# Fitting a nanobody to an AhpD family protein

The surface this nanobody covers is made of helices and adjoining loops, where small alanines lie among charged and polar side chains. It belongs to the target, an alkylhydroperoxidase AhpD family core domain-containing protein from Pelagibius.

Target sequence: MAWIERGLLNRLYRQNPEQFGWLRDAAAASPGVFWKLTLFAPLAGHRRAAPRALINMARIGALRAQDCGACLQIAVDYAVKEGTVRDHVRAALQAPDALPPQERMVLYYAQAVAGNRPEFVERVETVRRELGEAVLAELAFAVATTSLFPLAKRGLGVAAACDLERIAV

Starting binder: QVQLVESGGGLVQAGGSLRLSCAASGSTISTYPMGWYRQAPGKQRDFLAVIFTDGGTLYADSVKGRFTISRDNAKNTAYLQMNSLKVEDTAVYYCAAISQRTGDPKYWGQGTQVTVSS

Predicted structure:
Amino acid sequence: MAWIERGLLNRLYRQNPEQFGWLRDAAAASPGVFWKLTLFAPLAGHRRAAPRALINMARIGALRAQDCGACLQIAVDYAVKEGTVRDHVRAALQAPDALPPQERMVLYYAQAVAGNRPEFVERVETVRRELGEAVLAELAFAVATTSLFPLAKRGLGVAAACDLERIAV
Amino acid sequence: QVQLVESGGGLVQAGGSLRLSCAASGSTISTYPMGWYRQAPGKQRDFLAVIFTDGGTLYADSVKGRFTISRDNAKNTAYLQMNSLKVEDTAVYYCAAISQRTGDPKYWGQGTQVTVSS
Repeated sequence: MAWIERGLLNRLYRQNPEQFGWLRDAAAASPGVFWKLTLFAPLAGHRRAAPRALINMARIGALRAQDCGACLQIAVDYAVKEGTVRDHVRAALQAPDALPPQERMVLYYAQAVAGNRPEFVERVETVRRELGEAVLAELAFAVATTSLFPLAKRGLGVAAACDLERIAV
Repeated sequence: QVQLVESGGGLVQAGGSLRLSCAASGSTISTYPMGWYRQAPGKQRDFLAVIFTDGGTLYADSVKGRFTISRDNAKNTAYLQMNSLKVEDTAVYYCAAISQRTGDPKYWGQGTQVTVSS
């Protein structure tokens, strides 16, 4: 393992050991996997047409469906940092029915897609109709890329169930 | 495991006020976000208000400023204060205890009728 990779991992691990400890173990086992996961993160941030609030709702919805508490905490913190109203983040976690219509639509779409729920076909069509193809493509990308990390954690046997009560807003 | 019973519904003139109560039994509601919904004849059930476990609240635009949700964890009861009632507020009102795991209402009351006359 290169000295630079080790230094970066130690800094991330000390700040957020529960969220990044698995990445340190992955780097020790396979530096190539570590670098690909690390380099993928900037690509996963693509957003041109979709509002930031909707992208963040899609990420939260996907992570709720993937049952990954540590991943979900990161997404919640990032949504708040990007200006999503805290009460909307609380609603996304505790009472999605309370969300404004577009945020609610996107949250349920993302849950359905990430969880492969039967209603995803209808929810995709609703998003396409209301927000257009460009926004739909970006939301689908956000759902898929956000899901990469909980899937990788599950595949490595280090995933922990999400306890929504422990998510700080 | 949680049973919810609404009360306080009835007939009221437009412009009037009404306070709905949602008494819970079987388990404490302190760990549940509590919501109020309503269903007018021939319409789907609409969200009205939620009170989160930390006391924060959100309201549907149609009732914001007129309705106030609250809770009393010691009495295991949630409330909906409805002011400036309109004829279009006529509906069956339901309370719900919301699952923090799924974000969906898990337990529903049987509903209480509110009728607003002109």

Numbering runs sequentially along each chain and follows no antibody scheme. The binder's three variable loops are CDR1, CDR2 and CDR3. At the start, its Pro33 in CDR1 touches target Gln94, CDR2 lies along target Arg90 to Ala98, and CDR3 reaches target Arg64 and Glu165. The binder's framework residues Tyr37 and Phe47 meet target Asp97.

Every structure and binding outcome here is computed rather than measured. Each trial is compared with the parent, the best design so far, and only predicted improvements carry forward.

## Trial 1: R101H

Problem: Is the R101H variant, altered in CDR3, predicted to bind more tightly or more loosely than the parent?

Solution: Neither; it is expected to bind about as well, so the parent stays. Arginine and histidine both only graze target Arg64 and Leu164, which may explain the indifference. Binder Gln100 gains a hydrogen bond to target Glu165 without evident benefit.

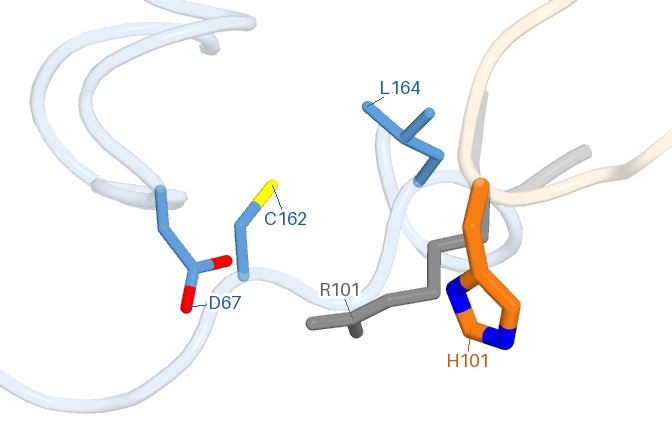
R101H beside target Asp67, Cys162 and Leu164, with the old side chain gray, the new one orange and target residues blue. Dashes in these pictures mark polar contacts in a single prediction; the description keeps to bonds found in a majority of the models.

## Trial 2: T31K and F52H

Problem: What is your verdict on T31K in CDR1 with F52H in CDR2: tighter, looser or the same predicted binding?

Solution: Far looser, by prediction. In the parent, Phe52 rests against target Arg90, Ala91 and Gln94, while binder Thr31 has no lasting contact. The variant cannot be placed reliably. The smaller, more polar histidine is the natural suspect, but the changes are not separated.

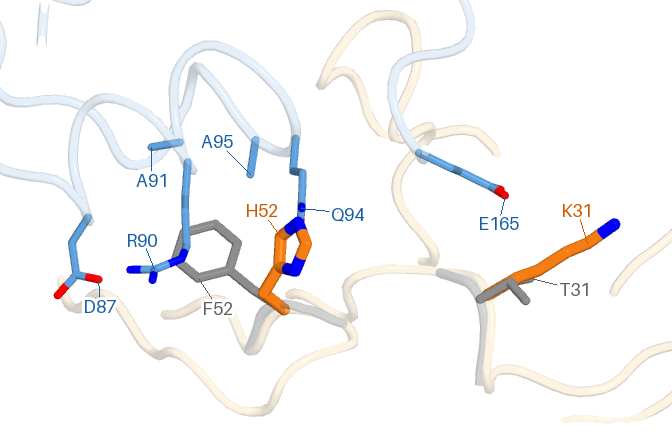
F52H and T31K laid onto the parent's pose, with target Arg90, Ala91, Gln94 and Glu165.

## Trial 3: F52Y and Q100L

Problem: In which direction, if any, does predicted binding move with F52Y in CDR2 and Q100L in CDR3?

Solution: Downward: modelled binding deteriorates. Tyrosine adds a hydroxyl to the ring lying on target Ala91, and leucine removes a polar amide beside target Glu165. No dependable arrangement emerges, and either change could be responsible.

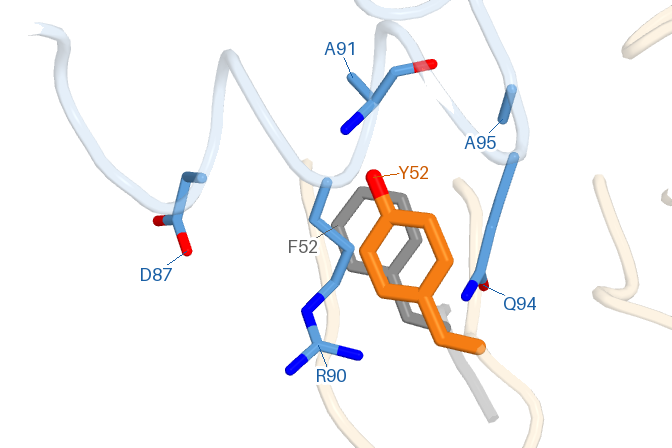
F52Y with target Asp87, Arg90, Ala91, Gln94 and Ala95.

## Trial 4: Q100R

Problem: Before Q100R goes on an order sheet, is it expected to hurt binding?

Solution: No, it is predicted to help, and it joins the parent. Binder Gln100 leans on target Glu165. Arginine keeps that contact, reaches target Gln94 and Leu164, and hydrogen-bonds to the latter's backbone. Its length and positive charge plausibly suit this acidic neighborhood.

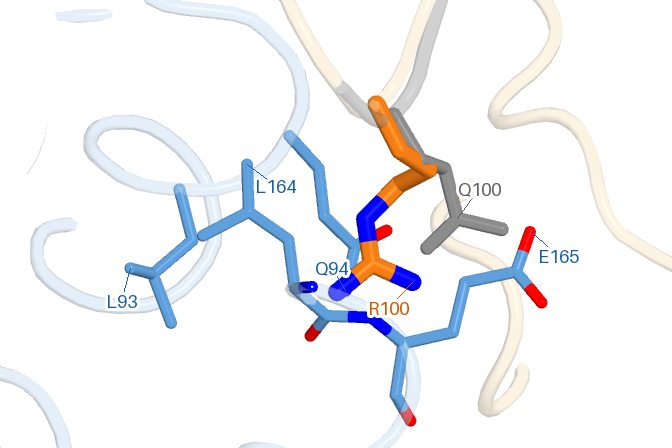
Q100R with target Leu93, Gln94, Leu164 and Glu165.

## Trial 5: V50F

Problem: Would you expect V50F, in CDR2, to bind more tightly or more loosely than the parent?

Solution: More loosely, the prediction says. Either side chain touches target Ala95, but with phenylalanine, binder Pro33 and Arg100 lose target Gln94, and binder Phe52 loses target Ala91. The bulky ring may wedge the surfaces apart.

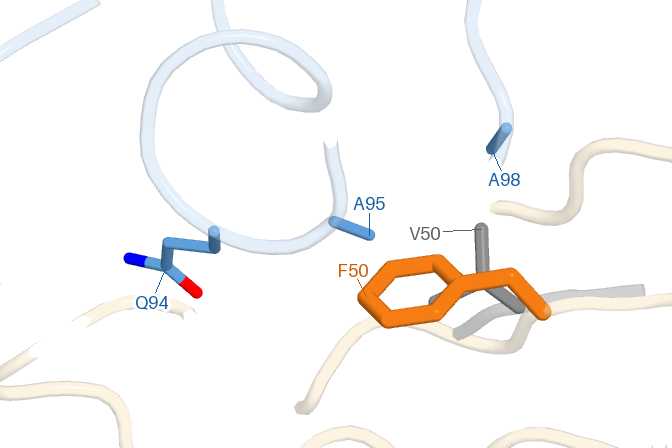
V50F with target Gln94, Ala95 and Ala98.

## Trial 6: F52Y

Problem: Tighter, looser or the same: what is the prediction for F52Y alone?

Solution: Far looser predicted binding. Binder Phe52 fits against target Arg90, Ala91 and Gln94, whereas the tyrosine variant finds no convincing position. The only difference is a hydroxyl, which probably lacks room or a hydrogen-bonding partner.

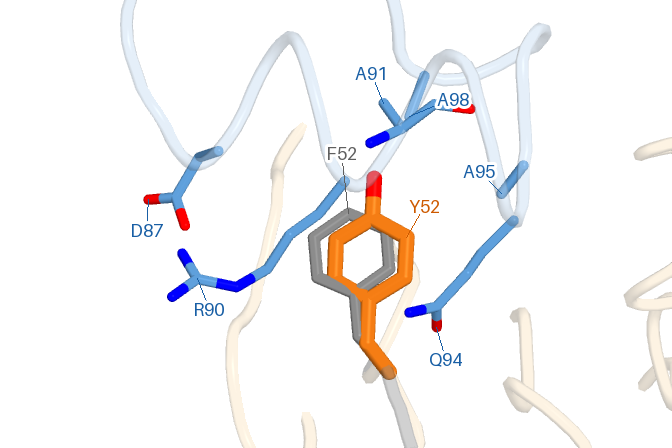
F52Y laid onto the parent's pose, near target Asp87, Arg90, Ala91 and Gln94.

## Trial 7: I98F

Problem: Which way, if at all, does I98F in CDR3 shift predicted binding?

Solution: Upward: computed binding improves, and the change is kept. Both side chains lie against target Ala95, and a flat ring may cover that small residue better. Binder Arg100, however, loses its contact with target Gln94 and its bond to target Leu164, so the contacts alone do not explain the gain.

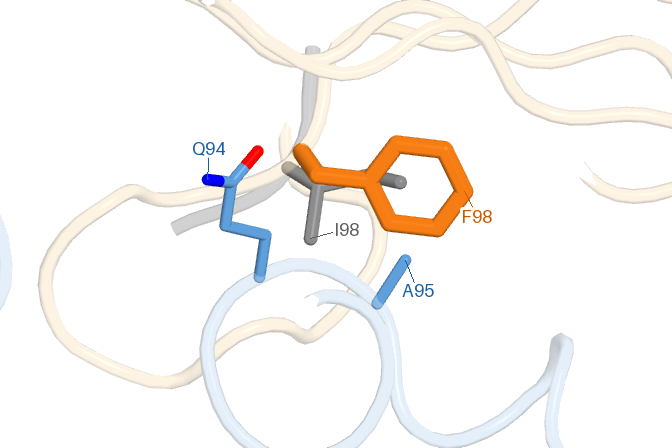
I98F with target Gln94 and Ala95.

## Trial 8: T53V and D54E

Problem: Suppose you order T53V with D54E, both in CDR2. Is binding expected to suffer?

Solution: No, predicted binding improves, and both carry forward. Binder residue 53 bonds to target Gln94 through its backbone, whether threonine or valine. Binder Asp54 forms a salt bridge with target Arg90, while the longer glutamate hydrogen-bonds to target Gln94 instead. Neither change can take sole credit.

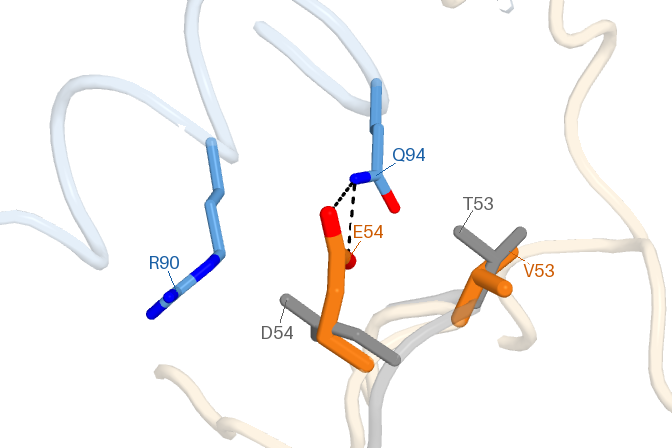
D54E and T53V with target Arg90 and Gln94.

## Trial 9: V53A

Problem: Does V53A tighten or loosen the parent's predicted hold?

Solution: Neither; modelled binding is about equal, and the binder keeps Val53. With alanine, binder residues 53 and 54 lose their hydrogen bonds to target Gln94, and binder Val50 leaves target Ala95. These contacts therefore seem dispensable.

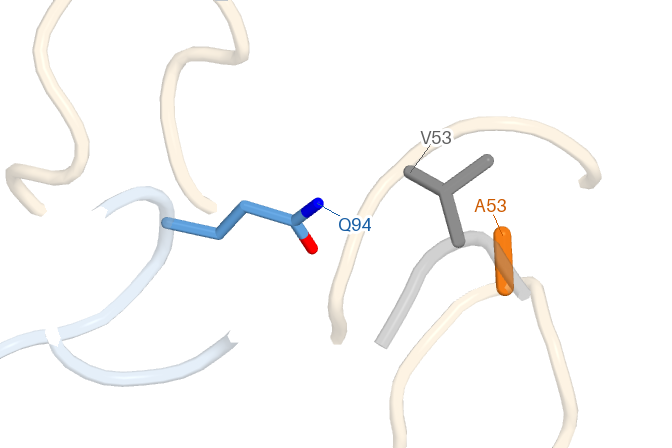
V53A with target Gln94.

## Trial 10: L58Y and G103L

Problem: How do you judge L58Y in CDR2 with G103L in CDR3: tighter, looser or unchanged predicted binding?

Solution: Much looser, as computed. The parent's Leu58 nestles against target Asp87, His88 and Ala98, and its Gly103 skims target Arg64 and Leu93 to Pro96. The variant has no trustworthy placement. Added bulk at either site could crowd the interface.

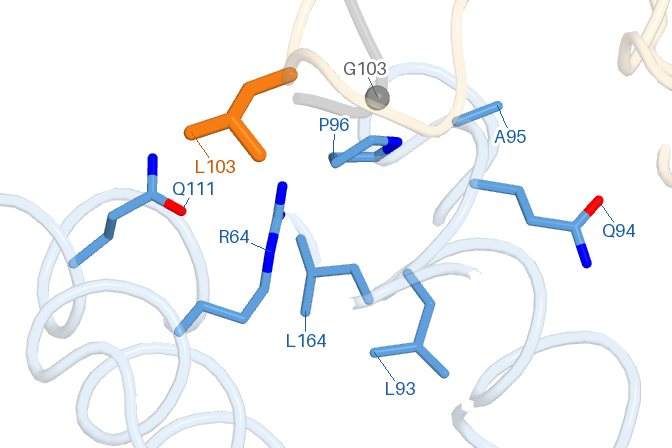
G103L laid onto the parent's pose, with target Arg64, Leu93, Pro96 and Gln111.

## Trial 11: R100Q

Problem: What direction does predicted binding take with R100Q?

Solution: Downward: it is predicted to weaken, so the binder keeps Arg100. Both residues touch target Glu165, and the contacts do not distinguish them. Lost attraction to that glutamate is a reasonable inference, consistent with trial 4.

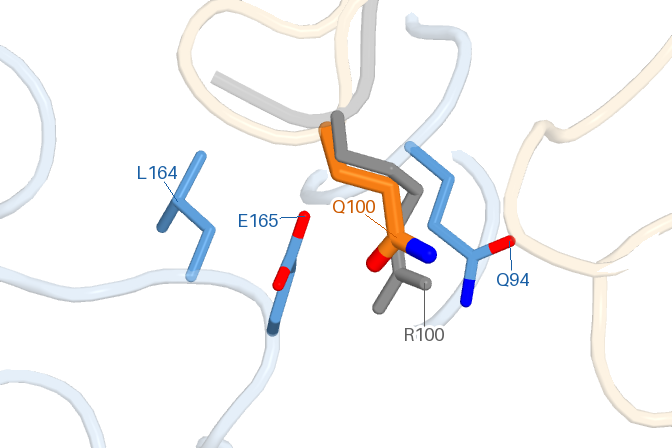
R100Q with target Gln94, Leu164 and Glu165.

## Trial 12: F52Y and F98I

Problem: Would an order for F52Y with F98I cost any predicted binding?

Solution: Yes, modelled binding suffers greatly. In the parent, Phe52 spans target Asp87, Arg90, Ala91 and Gln94, and binder Phe98 covers target Ala95. The variant settles nowhere with confidence, in keeping with the single-change comparisons that favor phenylalanine at both positions.

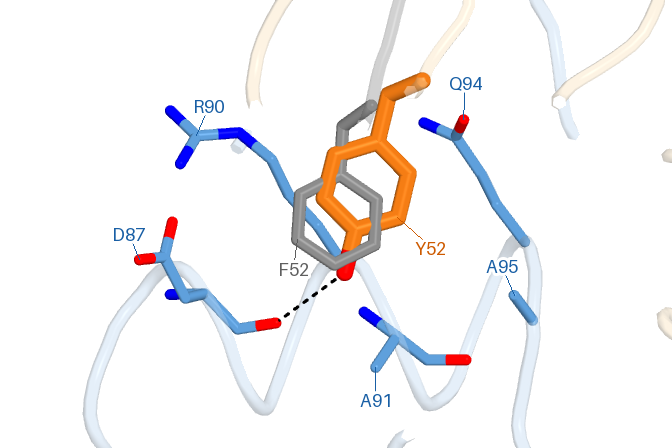
F52Y with target Asp87, Arg90, Ala91 and Gln94.

## Trial 13: V50L and R100M

Problem: Can you tell whether V50L with R100M is predicted to bind more tightly or more loosely?

Solution: Neither; it is predicted to roughly match the parent, which stays. Leucine keeps valine's contacts with target Ala95 and Ala98. Methionine keeps target Glu165 and adds Gln94, a residue that binder positions 52 to 54 let go. A long neutral chain may substitute for arginine, or the changes may offset each other.

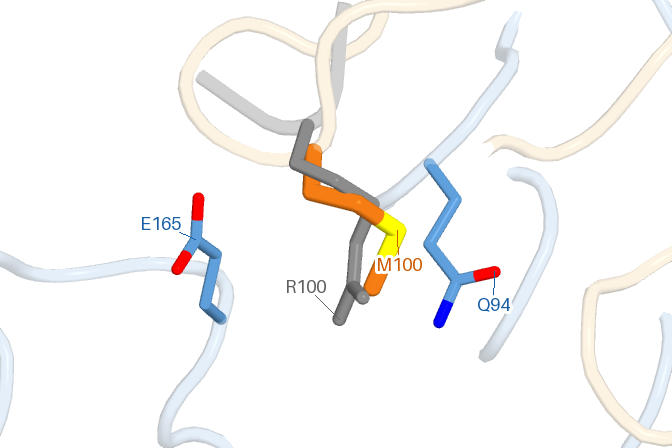
R100M with target Gln94 and Glu165.

## Trial 14: E54W and T57K

Problem: What is the predicted verdict on E54W with T57K, both in CDR2: tighter, looser or the same?

Solution: Far looser in the prediction. The parent's Glu54 bonds to target Gln94, and its Thr57 brushes target Asp87. The variant yields no reliable complex. Tryptophan's bulk or a more positive loop near target Arg90 could be the cause, but neither change is tested alone.

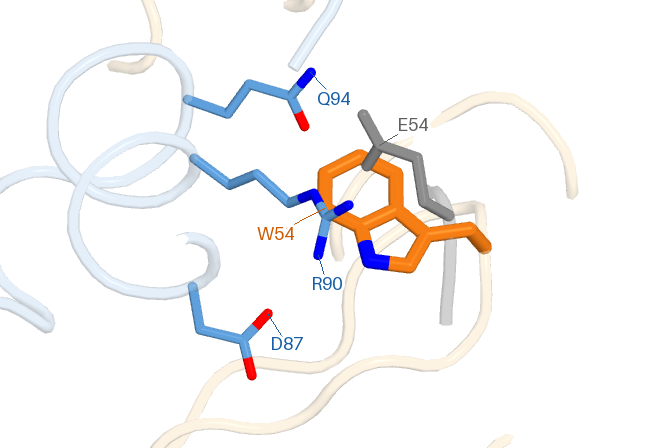
E54W with target Asp87, Arg90 and Gln94.

## Trial 15: F52Y

Problem: On the current parent, which way does F52Y move predicted binding?

Solution: Sharply downward, as modelled. Phenylalanine's seat on target Asp87, Arg90, Ala91 and Gln94 again gives way to an uncertain placement. The changes kept since trial 6 apparently do nothing to accommodate the hydroxyl.

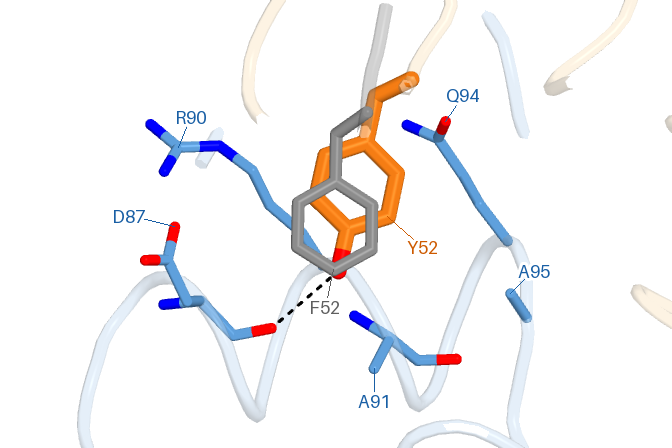
F52Y beside target Asp87, Arg90, Ala91, Gln94 and Ala95.

## Trial 16: V50F and F98L

Problem: Before you order V50F with F98L, should you expect harm to binding?

Solution: Yes, a large loss is predicted. Binder Val50 and Phe98 both touch target Ala95 in the parent, but the variant cannot be positioned with confidence. V50F is unfavorable alone in trial 5, and losing the ring at binder position 98 may add to that.

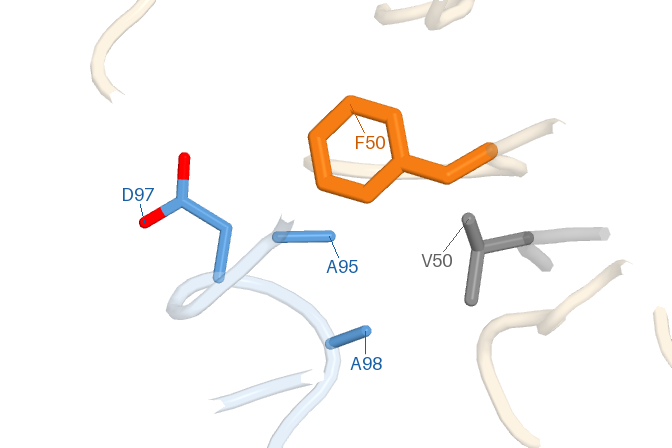
V50F with target Ala95, Asp97 and Ala98.

## Trial 17: G56K and G103E

Problem: With G56K in CDR2 and G103E in CDR3, is binding expected to be tighter or looser than the parent's?

Solution: Far looser, according to the prediction. Both glycines make only glancing contact. Binder Glu103 touches target Tyr108, bonds to Gln111 and forms salt bridges with Arg117 and Arg123. Binder Lys56, though, presses against the like-charged target Arg90, and binder Phe47, Val50 and Phe52 lose target Asp97, Ala95 and Asp87, respectively. Repulsion and disturbed packing may outweigh the new bonds, although each change's share is unknown.

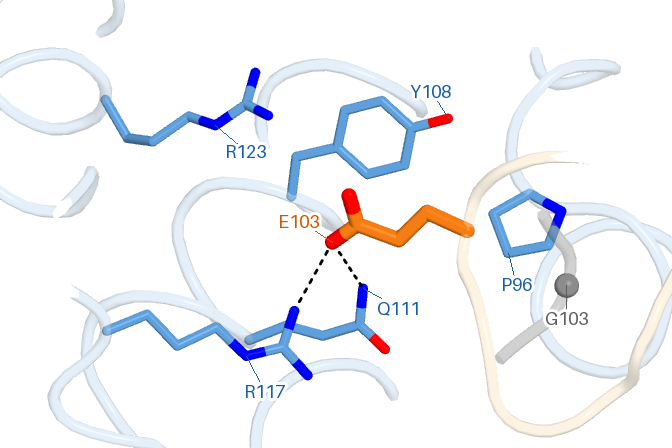
G103E, with the parent laid onto the new pose, near target Tyr108, Gln111, Arg117 and Arg123.

## Trial 18: T102Q and G103N

Problem: Your verdict on T102Q with G103N, both in CDR3: tighter, looser or the same predicted binding?

Solution: Tighter, by prediction, and both are kept. Where glycine only skims the surface, binder Asn103 hydrogen-bonds to target Arg64 and Gln111 and rests on Pro96 and Tyr108. Binder Gln102 loses threonine's backbone bond to target Arg64, but binder Arg100 supplies one. Binder residues 53 and 54 lose their bonds to target Gln94, which binder Phe98 now touches. Asparagine's compact amide plausibly suits this polar spot, though the gain belongs to the pair.

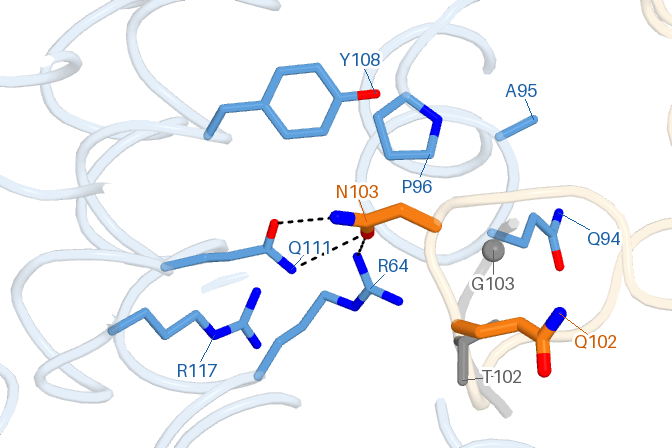
G103N and T102Q with target Arg64, Pro96, Tyr108 and Gln111.

## The resulting design

The best design comes from trial 18 and carries T53V, D54E, I98F, Q100R, T102Q and G103N. It is predicted to bind far better than the start, with a confidently modelled interface.

Final binder: QVQLVESGGGLVQAGGSLRLSCAASGSTISTYPMGWYRQAPGKQRDFLAVIFVEGGTLYADSVKGRFTISRDNAKNTAYLQMNSLKVEDTAVYYCAAFSRRQNDPKYWGQGTQVTVSS

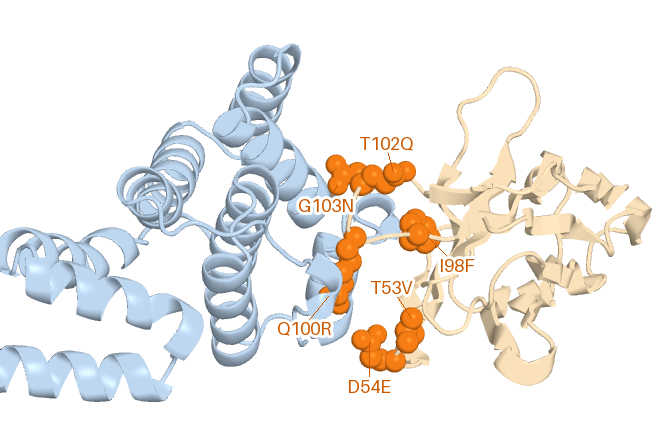
The whole final complex, with the target pale blue, the binder pale orange and side chains that differ from the start as orange spheres.

## What this target wants

The predictions favor close-fitting nonpolar side chains over the target's stretch from Asp87 to Ala98. Phenylalanine at binder position 52 is the clearest preference, and phenylalanine also beats isoleucine at 98. The binder's Pro33, Phe47 and Leu58 complete the packing, and its Tyr37 bonds to target Asp97.

Around this core, they favor polar reach. Arginine at binder position 100 extends to target Glu165 and nearby backbone. Asparagine at binder position 103 links target Arg64 and Gln111, and glutamate at binder position 54 pairs with target Arg90 in the final model, though support for both comes from paired changes. Binder positions 53 and 101 tolerate the alternatives tried.

The predictions disfavor tyrosine at binder position 52 and phenylalanine at 50. Less certainly, they argue against histidine at 52, bulky replacements at 54, 58 or 103, and positive charge beside target Arg90.